Designing a minibinder against a DUF4351 domain-containing protein

Target sequence, from a Betaproteobacteria bacterium: MLAGEQKGMLAGEQKGLLEGEAKVLARLLKRRFGPLPDWASARLRAADAAQLETWADVVLDAMSLVEVLGPPDDD

Starting binder, 83 residues: PPNPPPDTPAGRARSIIERALTISAELPEVGPEMIREAEEEGRRTGDREEAARKIRIIRTVTARLLRIIARHTARKARRALAQ

Predicted starting complex, target first:
């Protein structure tokens, strides 16, 4: 009984933590590279934990937003 | 003391650390800004439980990002020194 609720609560907390991490990283990127285009904001909102960790590492050496997040997607 | 040339192992390691210090100084500013925003919202709305939840998330993710940056900075600096 509690397993399903516990998984839902953990998934909700993970989603909240991912969203918060994406927001913190987005604000850092904006400070470094200027206002974020819509595609970059969307990519940050959609990222999972592994992607956010990779971007936090890459930001150390990056000279541009695209070096961190990669090029815009072509839909 | 004089800076090592950037083409040397010591120079590359110094550059990595300097960039990480810049990022590490900016990130501690971002977290408190977002916490102040959440506190102001909580006062305005009266929803202190939601504000506390937001603040806990901000602190957790800021600390995690700082640890990631520190770990990767140390790793990259050690690699540069070993070259």
């Amino acid at each position: 009984m509690l397993a399903g609720e516990q998984k839902g609560m953990l998934a909700g907390e993970q989603k909240g933590l991912l969203e918060g991490e994406a927001k913190v990283l987005a604000r850092l990127l904006k400070r470094r590279f200027g206002p974020l285009p819509d595609w970059a904001s969307a990519r940050l909102r959609a990222a999972d934990a592994a992607q956010l960790e990779t971007w936090a590492d890459v930001v150390l050496d990056a000279m541009s937003l695209v070096e961190v997040l990669g090029p815009p997607d072509d839909d | 003391p004089p800076n090592p040339p950037p083409d040397t192992p010591a120079g590359r390691a110094r550059s990595i650390i300097e960039r990480a210090l810049t990022i590490s100084a900016e990130l501690p500013e971002v977290g408190p800004e977002m916490i102040r925003e959440a506190e102001e919202e909580g006062r305005r709305t009266g929803d202190r439980e939601e504000a506390a939840r937001k603040i806990r998330i901000i602190r957790t993710v800021t600390a995690r990002l700082l640890r990631i940056i520190a770990r990767h900075t140390a790793r990259k600096a050690r690699r540069a020194l070993a070259q």

The site on this DUF4351 domain-containing protein is mostly helical. The target's Leu17, Val24, Leu28 and Leu60 form a nonpolar surface, bordered by a basic patch (Arg27, Arg31, Arg32) and an acidic one (Glu21, Glu53, Asp57, Asp61). The binder lays two helices across it, the first bringing glutamates to the basic patch and the second bringing basic side chains to the acidic one. All structures and binding effects here are model predictions, and experiments might show something different.

The first variant combines L27I and L65V, and this form of the binder is predicted to grip the target less tightly than the start. The binder's Leu27, in helix 1, only grazes the target's Val24 and Leu28, while its Leu65, in helix 2, rests against that same valine. The variant cannot be placed reliably on the target, so its contacts offer no explanation. Both swaps are dropped.

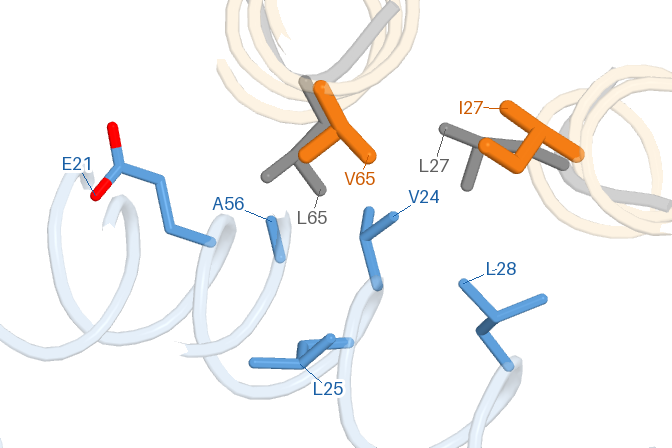
L65V and L27I near the target's Val24, Leu25 and Leu28, with old side chains in gray, new ones in orange and target residues in blue. The close-ups each come from a single predicted structure, whose polar contacts are dashed; only those that persist from model to model count as bonds in the text.

Pairing I68R with I69F probably improves binding, according to the model. In helix 2, Arg68 keeps the isoleucine's contact with the target's Glu53 and adds salt bridges to Glu53 and Asp57. Phe69 lies against the target's Leu60, as Ile69 does, although the binder's Ile23 and Glu26 lose some packing. Both new side chains seem suited to their surroundings, and neither can take sole credit. Both are carried forward.

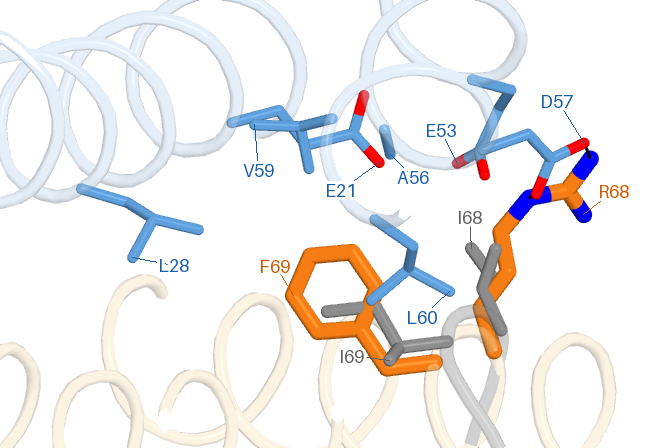
I68R and I69F beside the target's Glu53, Ala56, Asp57 and Leu60.

The R64K variant shows essentially unchanged predicted binding. Arg64, in helix 2, forms a salt bridge with the target's Glu21, and lysine reaches both Glu21 and Glu53. The extra pairing brings no evident gain, perhaps because the binder's Arg68 already engages that second glutamate. Arg64 stays.

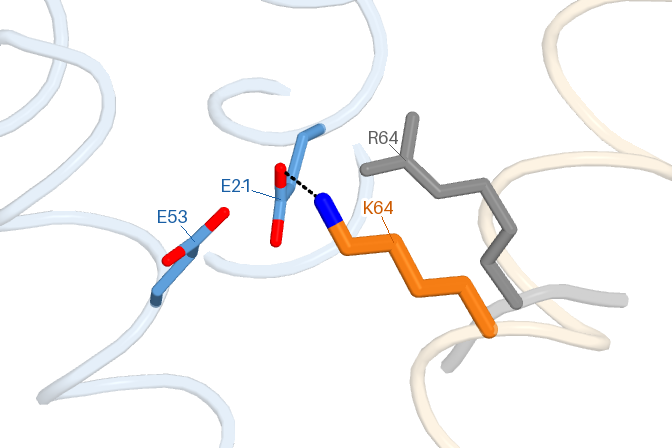
R64K with the target's Glu21 and Glu53.

In models of the complex, the R68E variant binds less favorably than the best design so far. The arginine's salt bridges to the target's Glu53 and Asp57 disappear, and the glutamate puts a negative charge near Asp57. Repulsion is a likely cause, though the binder's Thr60 and Val61 also lose packing. The swap is discarded.

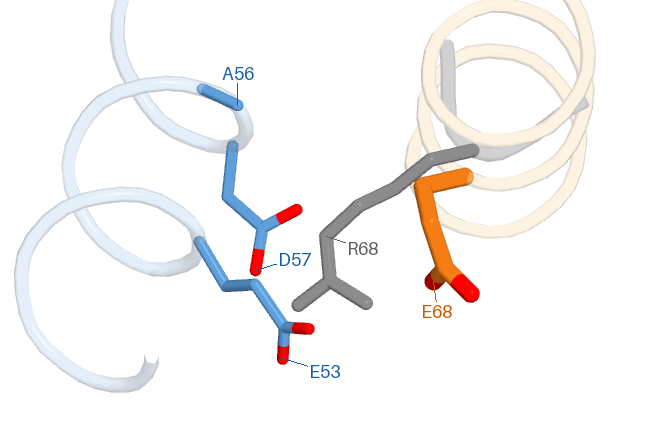
R68E next to the target's Glu53, Ala56 and Asp57.

With E29Q and H72R, the binder is expected to grip the target about as tightly as before. Position 29, in helix 1, only brushes the target's Arg31 with either side chain. In helix 2, His72 leans on the target's Asp57, whereas Arg72 hydrogen-bonds to its backbone, which may be an even trade. Neither swap is kept.

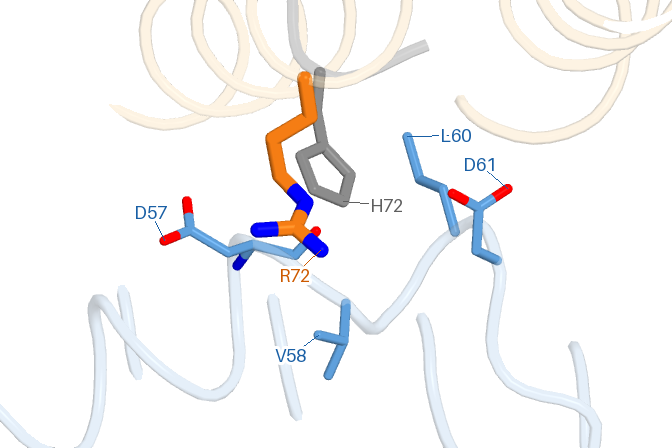
H72R among the target's Asp57, Leu60 and Asp61.

V61H together with K76N is predicted to impair binding. Val61, in helix 2, sits against the target's Gly20, Glu21 and Val24. Histidine keeps those contacts and adds hydrogen bonds to the target's backbone, but the binder's Ile57 loses touch with the target's Leu17. Farther along, Asn76 gives up the lysine's salt bridge to the target's Asp61, which gains a hydrogen bond from the binder's His72. Crowding at 61 or lost charge at 76 could be responsible, and both swaps are dropped.

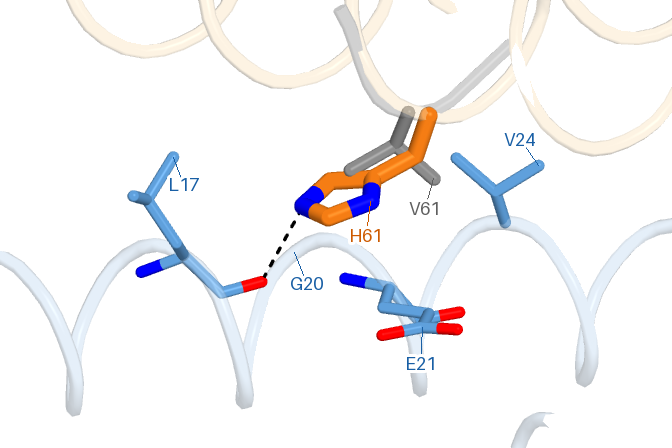
V61H facing the target's Leu17, Gly20, Glu21 and Val24.

The T60I variant shows improved binding in the prediction. Both side chains touch the target's Leu17 from helix 2, but isoleucine offers a larger, wholly nonpolar surface, which plausibly suits a leucine better than threonine with its hydroxyl does. The binder's Glu26 also regains contact with the target's Leu28. This becomes the best design so far.

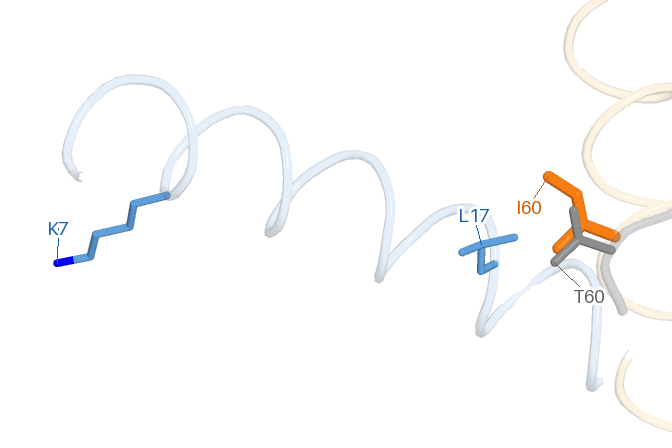
T60I with the target's Lys7 and Leu17.

In the modelled complex, the variant with M34D and L65Y binds far less favorably than the best design so far. Met34, in helix 1, spreads across the target's Lys23, Val24 and Arg27; aspartate reaches only Arg27, though it forms a salt bridge there. Tyr65 extends beyond the leucine's contact with the target's Val24 to Glu21, Leu25 and Ala56, while the binder's Arg68 loses a hydrogen bond to the target's backbone. Lost nonpolar cover, excess bulk or both may outweigh the new contacts. Neither swap survives.

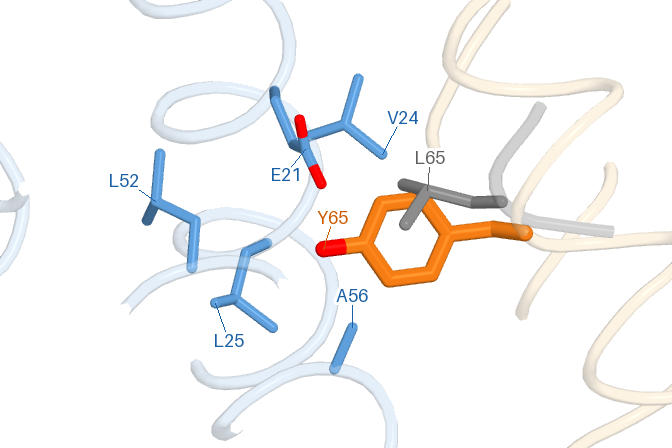
L65Y amid the target's Glu21, Val24, Leu25 and Ala56.

The form carrying K76R and R79E is predicted to grip the target more tightly. Arg76 keeps the lysine's salt bridge to the target's Asp61, and position 79, late in helix 2, has no lasting contact either way. The contacts do not explain the gain or show which swap supplies it. Both are carried forward.

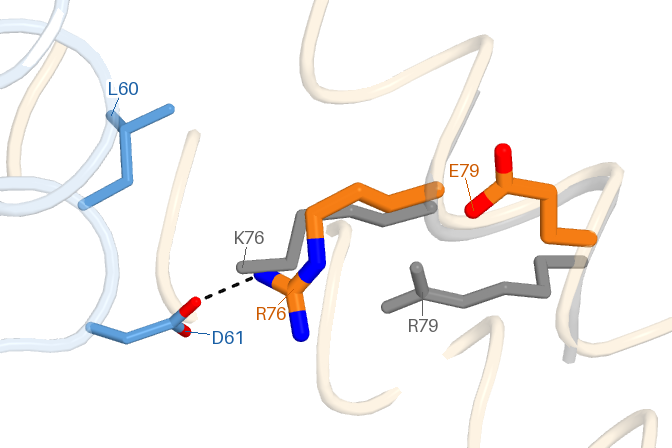
K76R and R79E shown with the target's Leu60 and Asp61.

R64L probably makes little difference to binding, by the model's estimate. In the best design so far, Arg64 no longer pairs with the target's Glu21 and merely skims Leu17, and leucine finds no steady partner. The position seems peripheral, and arginine is retained.

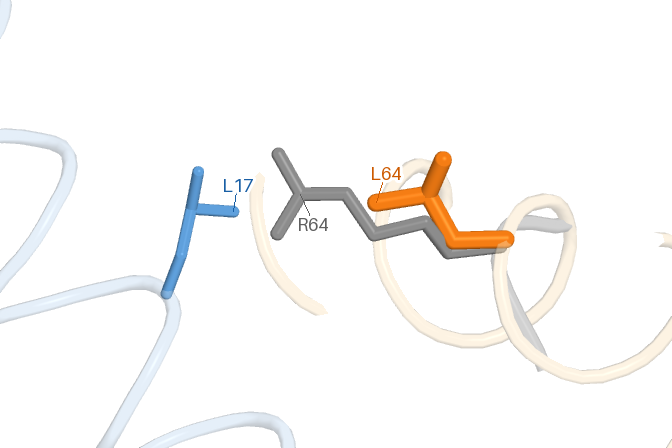
R64L and the target's Leu17.

The I57V variant shows about the same computed binding. Ile57, in helix 2, covers the target's Gly16 and Leu17, while the shorter valine reaches only Leu17. The glycine contact therefore appears to matter little. Ile57 remains.

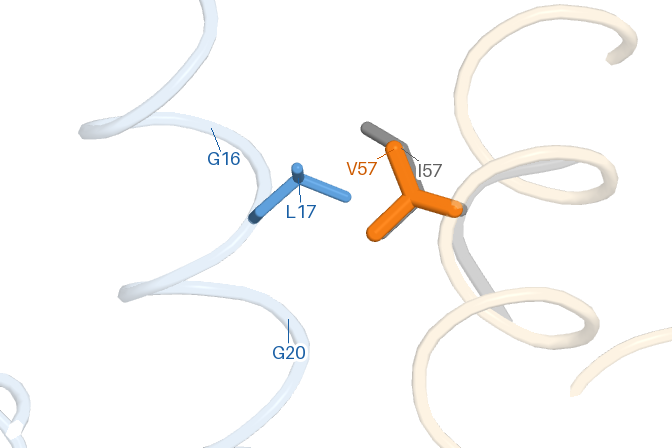
I57V alongside the target's Gly16, Leu17 and Gly20.

Modelled with the target, the variant combining E33K and F69Y binds far less favorably than the best design so far. Glu33, in helix 1, forms salt bridges with the target's Arg27 and Arg31; lysine forfeits them and brings positive charge toward a basic patch. Phe69 by now nestles among the target's Leu28, Ala56, Val59 and Leu60, whereas tyrosine holds only Leu60, perhaps because its hydroxyl is hard to bury. Either change could be costly, and both are discarded.

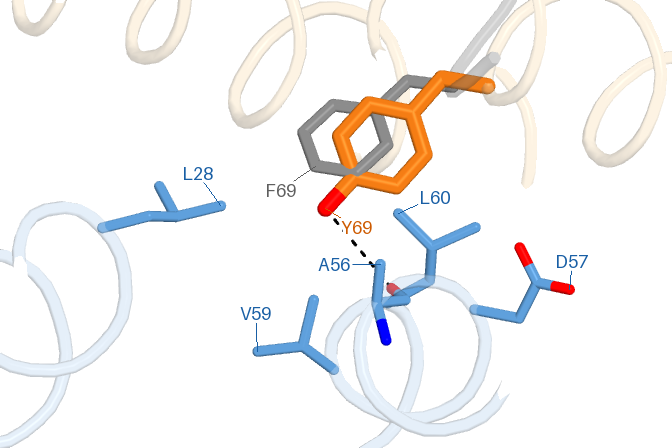
F69Y with the target's Leu28, Ala56, Val59 and Leu60.

With R19N and R68I, the binder is predicted to hold the target about as tightly. In helix 1, Asn19 trades the arginine's salt bridge with the target's Asp61 for a hydrogen bond to the backbone of Leu60. Ile68 still touches the target's Glu53 but loses the arginine's polar interactions. The binder's Arg71 now pairs with that glutamate, which may compensate, so Arg68 seems replaceable in this setting. Neither swap is adopted.

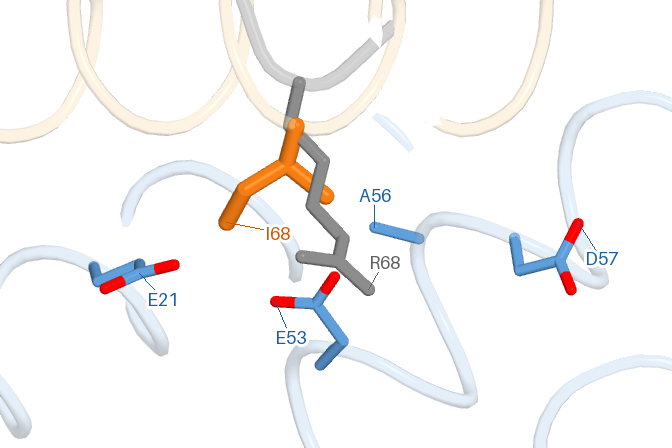
R68I near the target's Glu21, Glu53, Ala56 and Asp57.

G31A plus H72K is expected to make no real difference to binding. The binder's position 31, in helix 1, has no steady target contact before or after. Lys72 keeps the histidine's packing against the target's Asp57 and Leu60 and adds a salt bridge to Asp57. That brings no evident benefit, possibly because water competes for charged groups. Both swaps are set aside.

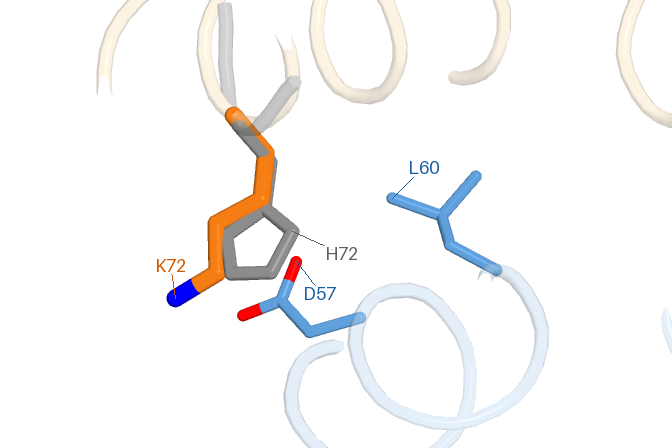
H72K beside the target's Asp57 and Leu60.

The R19M variant shows roughly unchanged predicted binding. Methionine replaces the salt bridge to the target's Asp61 with packing against Leu60 and Asp61. This position seems to accept quite different chemistries, and Arg19 stays.

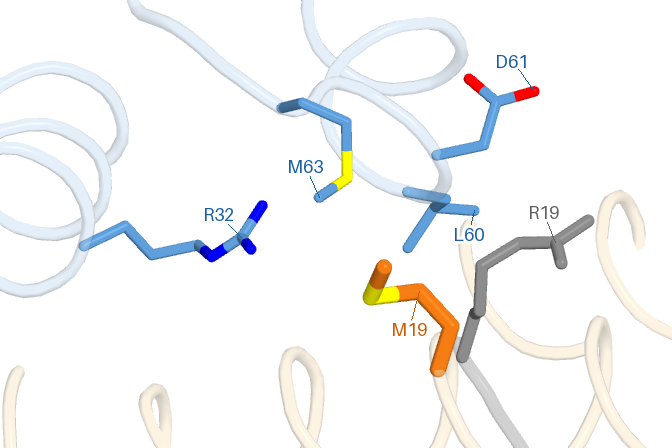
R19M among the target's Arg32, Leu60, Asp61 and Met63.

In the computed complex, the P28L variant binds more favorably than the best design so far. Neither side chain makes lasting contact with the target, so the effect looks indirect. Proline lacks the backbone hydrogen that helices use for bonding, and replacing it may let helix 1 settle differently. The binder's Glu26 does move its salt bridge from the target's Arg31 to Arg32, and the binder's Arg68 gains packing against the target's Asp57. The swap is kept.

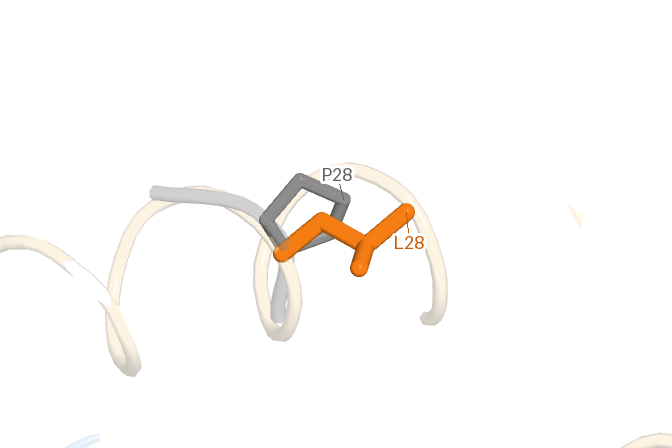
P28L, with no target residue close enough to be drawn.

The E26R form is predicted to grip the target about as tightly. Arg26, in helix 1, still lies against the target's Arg31 but loses the salt bridge to Arg32, and the binder's Glu29 loses its packing on the target's Arg31. The contacts do not explain why this charge reversal is tolerated. Glu26 is retained.

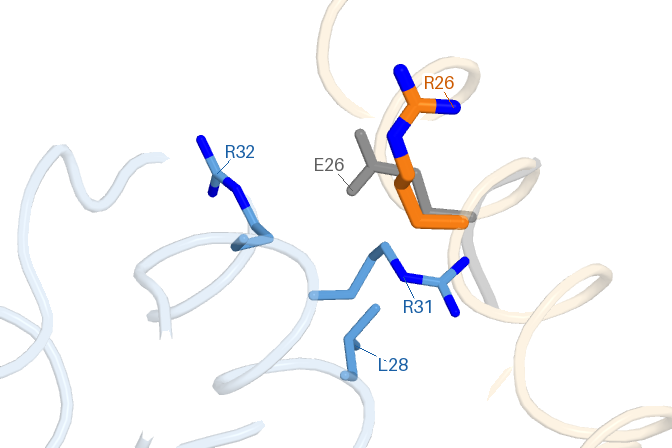
E26R with the target's Leu28, Arg31 and Arg32.

The best design overall carries P28L, T60I, I68R, I69F, K76R and R79E. It is predicted to bind far better than the start, and its interface is modelled with confidence.

Final sequence: PPNPPPDTPAGRARSIIERALTISAELLEVGPEMIREAEEEGRRTGDREEAARKIRIIRIVTARLLRRFARHTARRAREALAQ

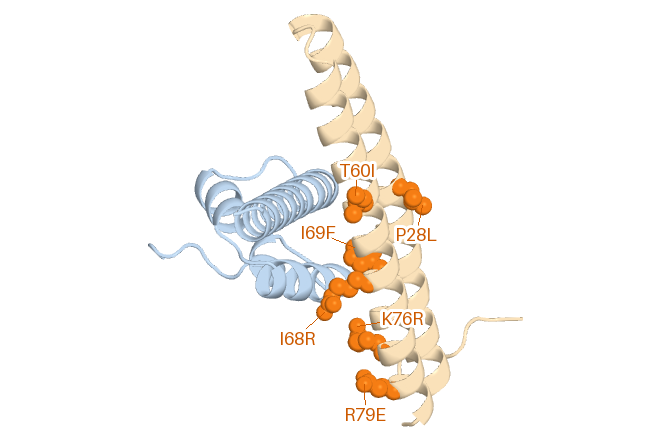
The whole final complex, with the target in pale blue, the binder in pale orange and side chains that differ from the start as orange spheres.

The predictions favor a binder that covers the target's nonpolar surface with nonpolar side chains. The binder's Ile57 and Ile60 meet the target's Leu17; its Met34, Val61 and Leu65 gather around the target's Val24; and its Ile23 and Phe69 cover the target's Leu28 and Leu60. Isoleucine is preferred to threonine at binder position 60, while valine suffices at 57. More polar or bulkier replacements at 34, 61, 65 and 69 call for caution, as does L27I with L65V, although all were tried only in pairs.

Around that core, the predictions favor complementary charge: the binder's Glu33 and Glu37 facing the basic patch, and its Arg68 and Arg76 facing the acidic one. Glutamate at binder position 68 is the clearest thing to avoid, with lysine at 33 and asparagine at 76 also suspect. Binder positions 19, 26, 64 and 72 tolerate the changes tried, and an extra salt bridge does not reliably help. Away from the contacts, the predictions prefer leucine to proline at position 28 in the binder's first helix.